The binder, an antibody Fv, covers a stretch of β-sheet on a Bacteroidota thioesterase, along with the nearby N-terminus and the end of the C-terminal helix. Every structure here is computed, and every verdict on binding is a prediction drawn from a modeled interface rather than a measurement.

Target sequence: MSHKTPIQLRFKDMDALGHLNNANYLTFFELARIKYFRDTVGTEIDWNKDGMIIARATIDYKKPVYFNDTVCIYTSFLKMGTTSFELGYQLVREEKDGTETLVATGTSVIVCYNYKEKKPMAIPKSWIDKMAEN

Starting design: VH: QVQLLESGGGLVQPGGSLRLSCAASGFNEFDIYESWVRQAPGKGLEWVSGINLLTGDTYYADSVKGRFTISRDNSKNTLYLQMNSLRAEDTAVYYCARGGFREGHPRIMVYWGQGTLVTVSS VL: QSVLTQPPSASGTPGQRVTISCSGSSSDEDIALFSWYQQLPGTAPKLLIYKNKKRASGVPDRFSGSKSGTSASLAISGLQSEDEADYYCSAHDLSEFINVFGGGTKLTVL

Structure prediction before any mutation:
């Protein structure tokens, strides 16, 4: 199964027209990314030393999202380089009949960064192994 | 439910061109990988080309680089393979394949069409 | 370039356990994920195993996969006559350059 993050929508997330504010999609992608790392790499991340810097983010808005929608984000590990990797996100509305509708997509490029040495670092092999198994 | 239907195969002379199509129906919008795999008569499977539907990135086997181009028309949910400068060794059944969202890896080929035959001969 | 080597044939009798090997030729297969496909005569391939050892939906548990270093193995226990088919391993990773099939193994059920 693809990695899934349920998203709790709130009134403050909506714009004046009742649609999910375009900026909040990126916040939800960040929540999904954090849950993905916690669920895959978990305790091997030293959050005080091991950095993950967003070098690029993309988003495509396909359909509006309303407050009463039930939504989740599926997160996929798309590809890797030496010090960076790319995640994909699919924001999905769960319909009443149990089907799912794709409402937004996005990507992020994450650079592994050593904050102590102030430079990019190679992706640890154990991280690759754990993320690939997901 | 999901179906992949290849078309566009046929007989073509060496040096010629052919465009294959793969129409998806009953599609899963969440799948993020499509590819072409070929099988020469009596031979094994050979991966030919792939496309990441989320990023648009394309990938090719060395044997076809510079001669084949993979592309997609998202409005028609149709995958294409443009084959130029065809050679006898390109003779094969060409399958389209699609990755499984539920399997959670973009390069896994879960759904397969039934194939379309391309014959390159004089 | 990556090459996956499989024995060209394998055989067994009903009820036996048969193992099909898939040997990678480079260190790139150490980080690769292996998949296995079954092809019955006259049909398109069917996914059996992905991510080295996970069974695809509807695949009986007598099919199992494993990986050791740069090599992969498919085991079929309780061999049945309908298992007679061609079997292909495939290696891929999250980098952009490994995507390859083995040469295939023709399994005969005696």
């Amino acid at each position: 199964m693809s990695h899934k993050t349920p998203i709790q929508l709130r009134f403050k997330d909506m714009d004046a027209l009742g649609h999910l504010n375009n900026a909040n999609y990126l916040t939800f992608f960040e929540l999904a990314r954090i849950k993905y790392f916690r669920d895959t790499v978990g305790t091997e991340i030293d959050w005080n030393k091991d950095g993950m810097i967003i070098a690029r983010a993309t988003i495509d808005y396909k359909k509006p999202v309303y407050f009463n929608d039930t939504v989740c984000i599926y997160t996929s590990f798309l590809k890797m380089g030496t010090t960076s990797f790319e995640l994909g996100y699919q924001l999905v509305r769960e319909e009443k009949d149990g089907t799912e509708t794709l409402v937004a997509t996005g990507t992020s490029v994450i650079v592994c960064y050593n904050y102590k040495e102030k430079k990019p670092m190679a992706i640890p092999k154990s991280w690759i192994d754990k993320m690939a198994e997901n | 439910q999901v179906q992949l239907l290849e078309s566009g195969g046929g007989l073509v002379q060496p040096g010629g061109s052919l465009r294959l199509s793969c129409a998806a129906s009953g599609f899963n919008e969440f799948d993020i990988y499509e590819s072409w795999v070929r099988q020469a008569p009596g031979k094994g499977l050979e991966w030919v080309s792939g496309i990441n539907l989320l990023t648009g990135d394309t990938y090719y086997a060395d044997s076809v680089k510079g001669r084949f181009t993979i592309s997609r028309d998202n409005s028609k949910n149709t995958l294409y393979l443009q084959m130029n400068s065809l050679r006898a060794e390109d003779t094969a059944v060409y399958y389209c394949a699609r990755g499984g969202f539920r399997e959670g890896h973009p390069r896994i080929m879960v759904y397969w069409g039934q194939g379309t035959l391309v014959t390159v001969s004089s | 370039q990556s090459v996956l080597t499989q024995p060209p044939s394998a055989s067994g009798t009903p009820g036996q356990r048969v193992t099909i090997s898939c040997s990678g030729s480079s260190s790139d297969e150490d980080i690769a994920l292996f998949s296995w496909y079954q092809q019955l005569p006259g049909t398109a391939p069917k996914l059996l195993i992905y991510k080295n050892k996970k069974r695809a939906s509807g695949v009986p548990d007598r099919f199992s996969g494993s990986k050791s270093g740069t090599s992969a193995s498919l085991a079929i226990s309780g061999l049945q006559s309908e298992d007679e088919a061609d079997y292909y391993c495939s290696a891929h990773d999250l980098s952009e350059f490994i995507n390859v099939f083995g040469g295939g193994t023709k399994l005969t059920v005696l």

Heavy- and light-chain residues carry the prefixes H: and L: and are numbered sequentially along each chain; unprefixed residues belong to the target. Each step is compared with the parent sequence, the best design up to that point.

## Step 1: CDR-H2

Would H:L54N be a setback for this binder?

Prediction: Yes, binding worsens. H:Leu54 rests on the sheet against Leu78, Gly88, Thr105 and Thr107, whereas the asparagine variant cannot be placed reliably. Glycine leaves room for a nonpolar side chain, and a polar amide probably fills that space poorly.

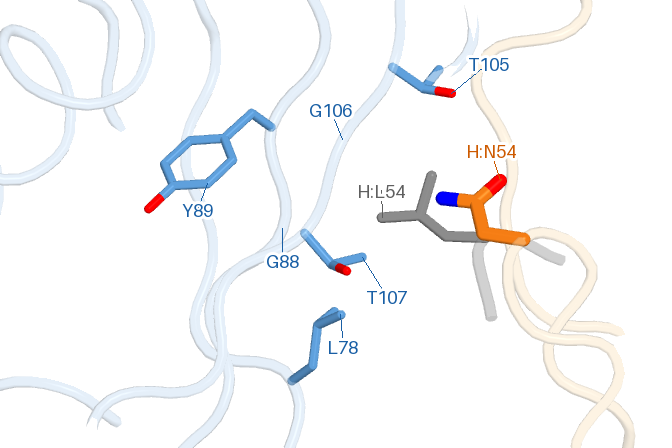
H:L54N near Leu78, Gly88, Thr105 and Thr107, with the old side chain gray, the new one orange and target residues blue. The close-ups each come from a single predicted structure, whose polar contacts are dashed; only those that persist from model to model count as bonds in the text.

## Step 2: CDR-H1 and CDR-L3

What does H:F30S + L:L94Y do to the strength of the complex?

Prediction: It weakens it greatly. In the parent sequence, H:Phe30 covers Val92, Glu100, Thr101 and Leu102, while L:Leu94 lies against Met80 and Ala132. The variant has no dependable binding mode. Serine may offer too little nonpolar surface, or tyrosine too much bulk; the two effects cannot be separated.

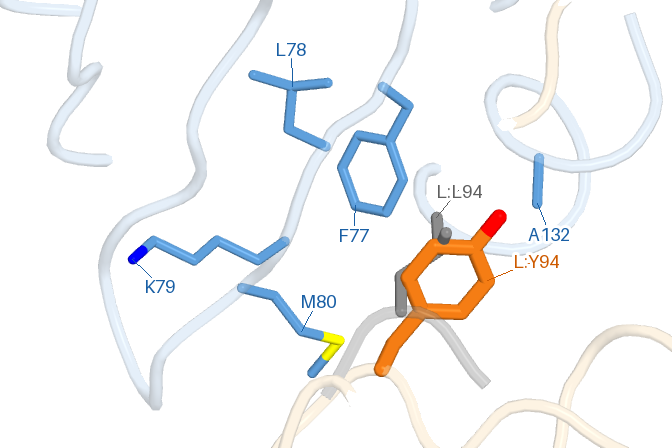
L:L94Y beside Phe77, Met80 and Ala132.

## Step 3: CDR-H3

After H:F101L, how well does this binder bind?

Prediction: Probably far less well than before. H:Phe101 lies against Ser2 and Tyr74, and its backbone hydrogen-bonds to Ser2. With leucine, the binder's position becomes uncertain. Leucine is also hydrophobic, so the loss suggests that the ring's size or flat shape matters beside Tyr74.

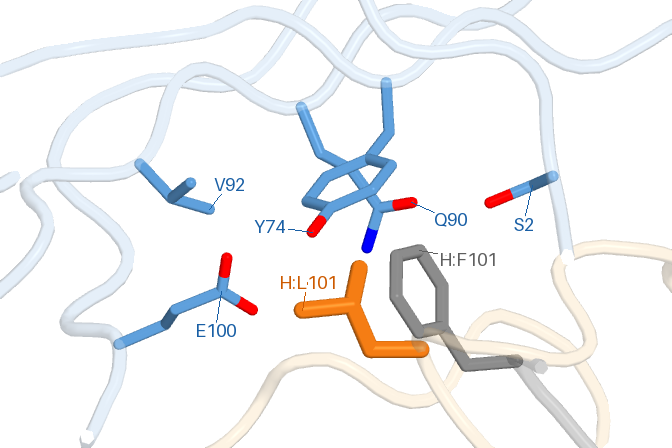
H:F101L near Ser2 and Tyr74.

## Step 4: CDR-H1

Should the H:F30L variant be considered a downgrade from the parent sequence?

Prediction: No, a large upgrade. Leucine keeps the backbone hydrogen bond to Gln90 and the contacts with Val92 and Leu102. It gives up Glu100 and Thr101 but now presses against Tyr74 and Gln90. The smaller, branched side chain seems to settle into the sheet better than the ring does. H:F30L is carried forward.

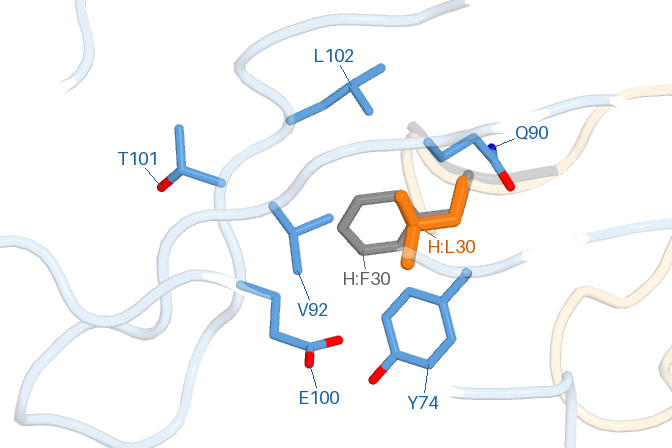
H:F30L among Tyr74, Gln90, Val92 and Leu102.

## Step 5: CDR-H3

Would H:F101I set this binder back?

Prediction: Yes, binding worsens sharply. Isoleucine retains phenylalanine's contacts with Ser2 and Tyr74, including the backbone hydrogen bond, though H:Leu30 loses its packing against Gln90. That hardly explains so large a drop. With both aliphatic replacements faring badly, the aromatic ring itself looks important.

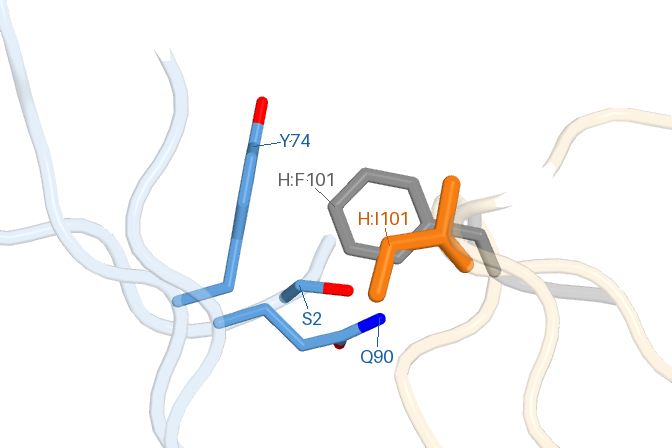
H:F101I with Ser2, Tyr74 and Gln90.

## Step 6: CDR-H2 and CDR-L3

How does H:T55V + L:F97L affect the strength of the complex?

Prediction: It weakens it. H:Thr55 only grazes Leu78, Glu86 and Thr107, and valine, lacking the hydroxyl, grazes just Leu78 and Thr107. L:Phe97 brushes Leu78, whereas leucine packs against Lys79. These modest shifts neither explain the loss nor show which change causes it.

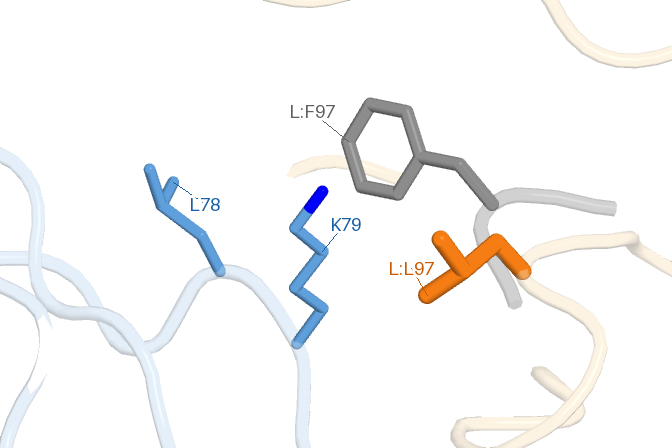
L:F97L next to Leu78 and Lys79.

## Step 7: CDR-L2

With L:K51N in place, how well does this binder bind?

Prediction: Probably less well than before. L:Lys51 lies along Glu133 and hydrogen-bonds to the backbone of Asn134. The shorter asparagine bonds to the Glu133 backbone instead and loses the packing. H:Ile32 gains contact with Gln90, evidently without compensating. Lysine's reach and positive charge plausibly suit this acidic end of the target.

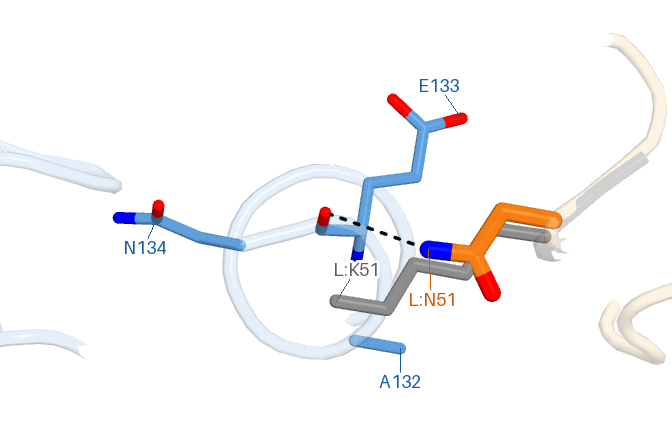
L:K51N beside Ala132, Glu133 and Asn134.

## Step 8: CDR-H2 and CDR-L3

Does H:L54I + L:S95D count as a downgrade from the parent sequence?

Prediction: Yes, a downgrade. Isoleucine at H:54 keeps Gly88 but trades Thr105 for Gln90. Aspartate at L:95, like serine, only skims Met80, while L:Leu94 gains contact with Phe77. Isoleucine's branching near the backbone may fit less well, or the added charge may be costly; neither change is tested alone.

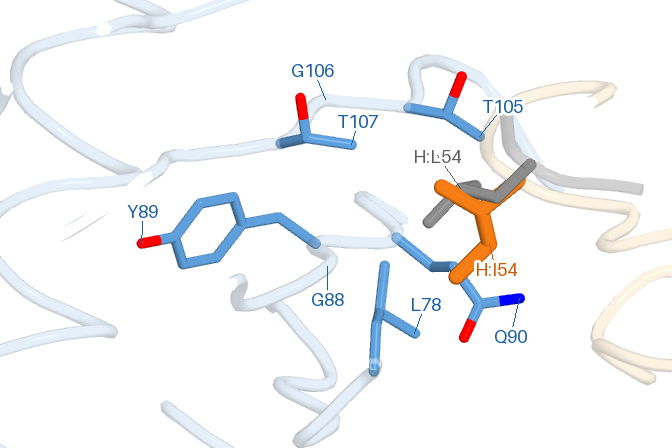
H:L54I near Gly88, Gln90 and Thr105.

## Step 9: CDR-H1 and CDR-H2

Would H:E29Q + H:L54D be a backward move for this binder?

Prediction: Yes, binding worsens greatly. In the parent sequence, H:Glu29 packs against Leu102 and hydrogen-bonds to its backbone, and H:Leu54 sits on Gly88 and Thr105. No trustworthy complex emerges for the variant. Burying aspartate is probably costly, consistent with the asparagine result, but removing the charge at H:29 may also contribute.

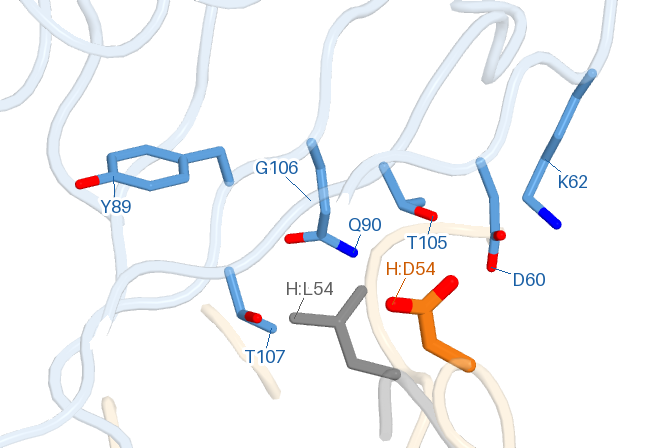
H:L54D near Gln90, Thr105 and Thr107, with the variant overlaid on the parent sequence's pose.

## Step 10: CDR-H1

What does H:L30N + H:I32F do to the strength of the complex?

Prediction: It weakens it severely. H:Leu30 nestles among Tyr74, Gln90, Val92 and Leu102, while H:Ile32 lightly touches Ser76, Leu78 and Gln90. The variant cannot be positioned with confidence. Asparagine may be too polar for this patch, as serine may be, or phenylalanine may crowd the sheet.

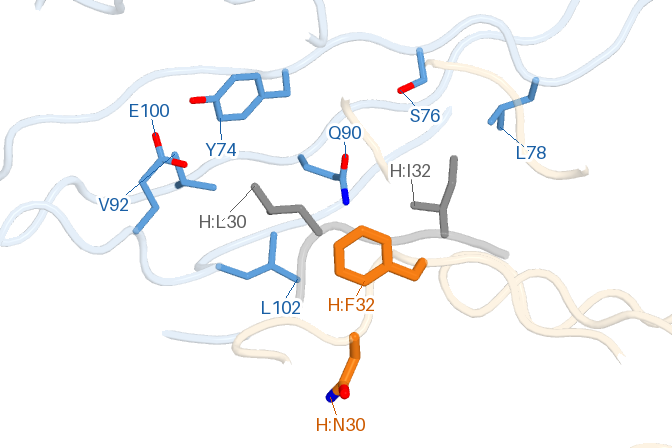
H:L30N + H:I32F near Tyr74, Leu78, Gln90 and Val92, with the variant overlaid on the parent sequence's pose.

## Step 11: CDR-H3 and CDR-L3

After H:R107K + L:L94I, how well does this binder bind?

Prediction: Probably better than before. Lysine at H:107 preserves arginine's hydrogen bond to the Leu78 backbone. Isoleucine at L:94 loses leucine's backbone hydrogen bond with Met80, but adds Phe77 and Ile128 to its packing against Met80 and Ala132. H:Ile32 also gains contact with Gln90. Fuller coverage of the hydrophobic patch between strand and helix is a plausible cause, though neither change is isolated. Both are carried forward.

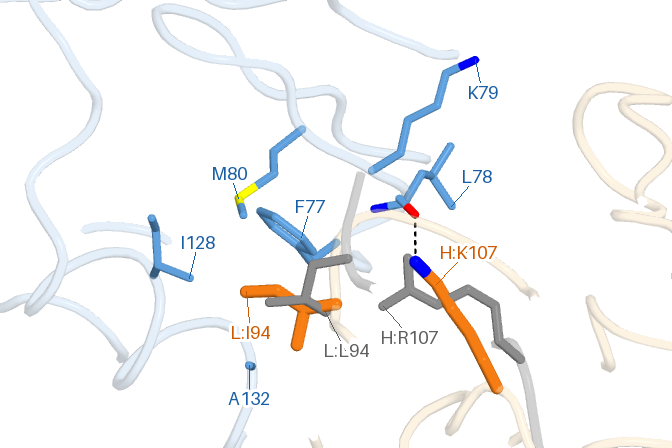
H:R107K + L:L94I with Phe77, Leu78, Met80, Ile128 and Ala132.

## Step 12: CDR-H3 and CDR-L1

Should H:H105R + L:L33V be considered a downgrade from the parent sequence?

Prediction: Yes, a large downgrade. H:His105 rests on Ser76 and hydrogen-bonds to Gln90; arginine abandons both for a bond to the Ala132 backbone. Valine at L:33 packs against Ala132, which leucine only grazes. Elsewhere, H:Ile32 loses Gln90 and H:Lys107 loses its bond to Leu78. The weakened hold on the sheet casts suspicion on arginine, but this pair cannot settle the matter.

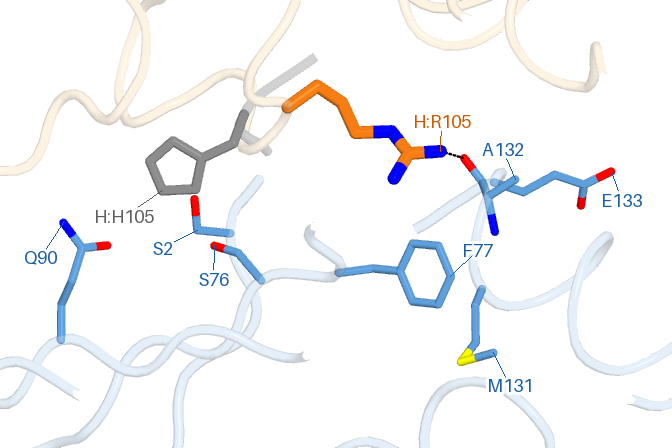
H:H105R near Ser76, Gln90 and Ala132.

## Step 13: CDR-H3

Would H:H105R alone be a setback for this binder?

Prediction: Yes, binding worsens sharply. Arginine again gives up Ser76 and Gln90, this time merely brushing Phe77 and Met131. The hydrogen bonds from H:Lys107 to Leu78 and from L:Lys51 to Asn134 also disappear. This change is thus enough for a large predicted loss, probably because arginine is too long for the space that compact histidine occupies.

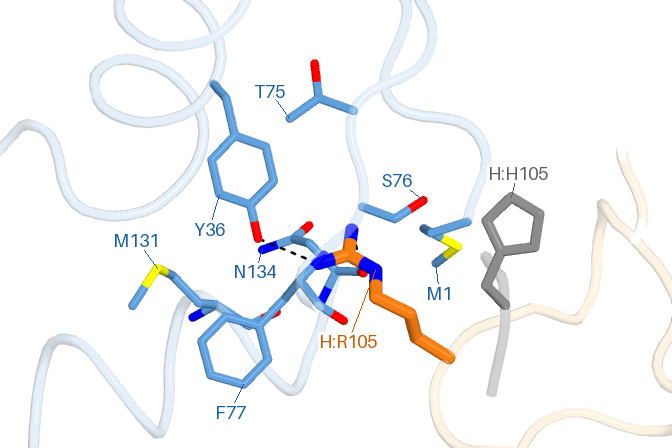
H:H105R with Ser76, Phe77 and Met131.

## Step 14: CDR-L1 and CDR-L3

How does L:L33V + L:D93N affect the strength of the complex?

Prediction: It strengthens it. Valine at L:33 loses leucine's faint contact with Ala132, and neither aspartate nor asparagine at L:93 touches the target consistently. L:Lys51 gains packing against Asn134. Direct contacts do little to explain the gain, which might come from altered loop shape or the removed negative charge. Both changes are kept.

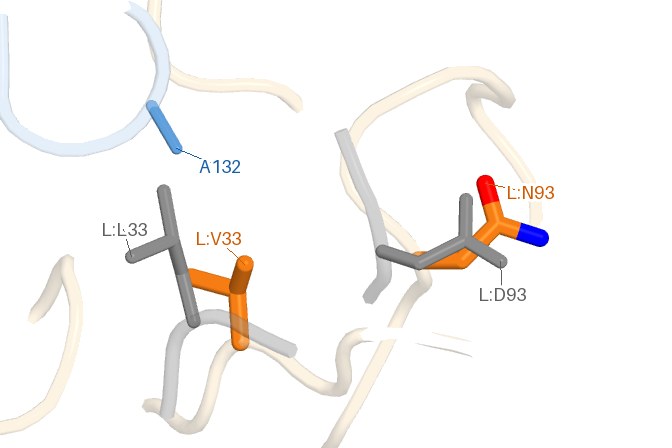
L:L33V + L:D93N, shown with Ala132.

## What this target wants

The best design combines H:F30L + H:R107K + L:L33V + L:D93N + L:L94I. Its interface is modeled with confidence, and it is predicted to bind far better than the starting design.

Final design: VH: QVQLLESGGGLVQPGGSLRLSCAASGFNELDIYESWVRQAPGKGLEWVSGINLLTGDTYYADSVKGRFTISRDNSKNTLYLQMNSLRAEDTAVYYCARGGFREGHPKIMVYWGQGTLVTVSS VL: QSVLTQPPSASGTPGQRVTISCSGSSSDEDIAVFSWYQQLPGTAPKLLIYKNKKRASGVPDRFSGSKSGTSASLAISGLQSEDEADYYCSAHNISEFINVFGGGTKLTVL

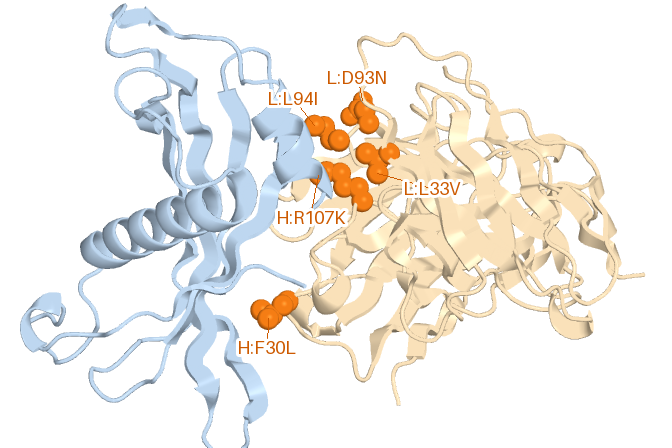
The whole final complex, with the target pale blue, the binder pale orange and side chains that differ from the start as orange spheres.

The predictions favor well-fitted nonpolar side chains at the main anchors: leucine at H:30 against Tyr74, Gln90, Val92 and Leu102; leucine at H:54 over Leu78, Gly88 and Thr105; and phenylalanine at H:101 beside Ser2 and Tyr74. Isoleucine at L:94, against Phe77, Met80 and Ala132, is also favored, though only as part of a pair.

Among polar contacts, they favor compact histidine at H:105 for Ser76 and Gln90, and long, positive lysine at L:51 for the C-terminus. H:Lys107 reaches the Leu78 backbone, as arginine also can. The final model retains hydrogen bonds from H:Glu29 to Leu102 and from L:Lys54 to Glu133, plus a salt bridge between H:Asp57 and Lys79, although none of these binder residues is changed on its own.

The predictions argue against polar residues at H:54, leucine or isoleucine at H:101, arginine at H:105 and asparagine at L:51. Polar residues at H:30 and tyrosine at L:94 also look unfavorable, but that evidence comes only from paired changes.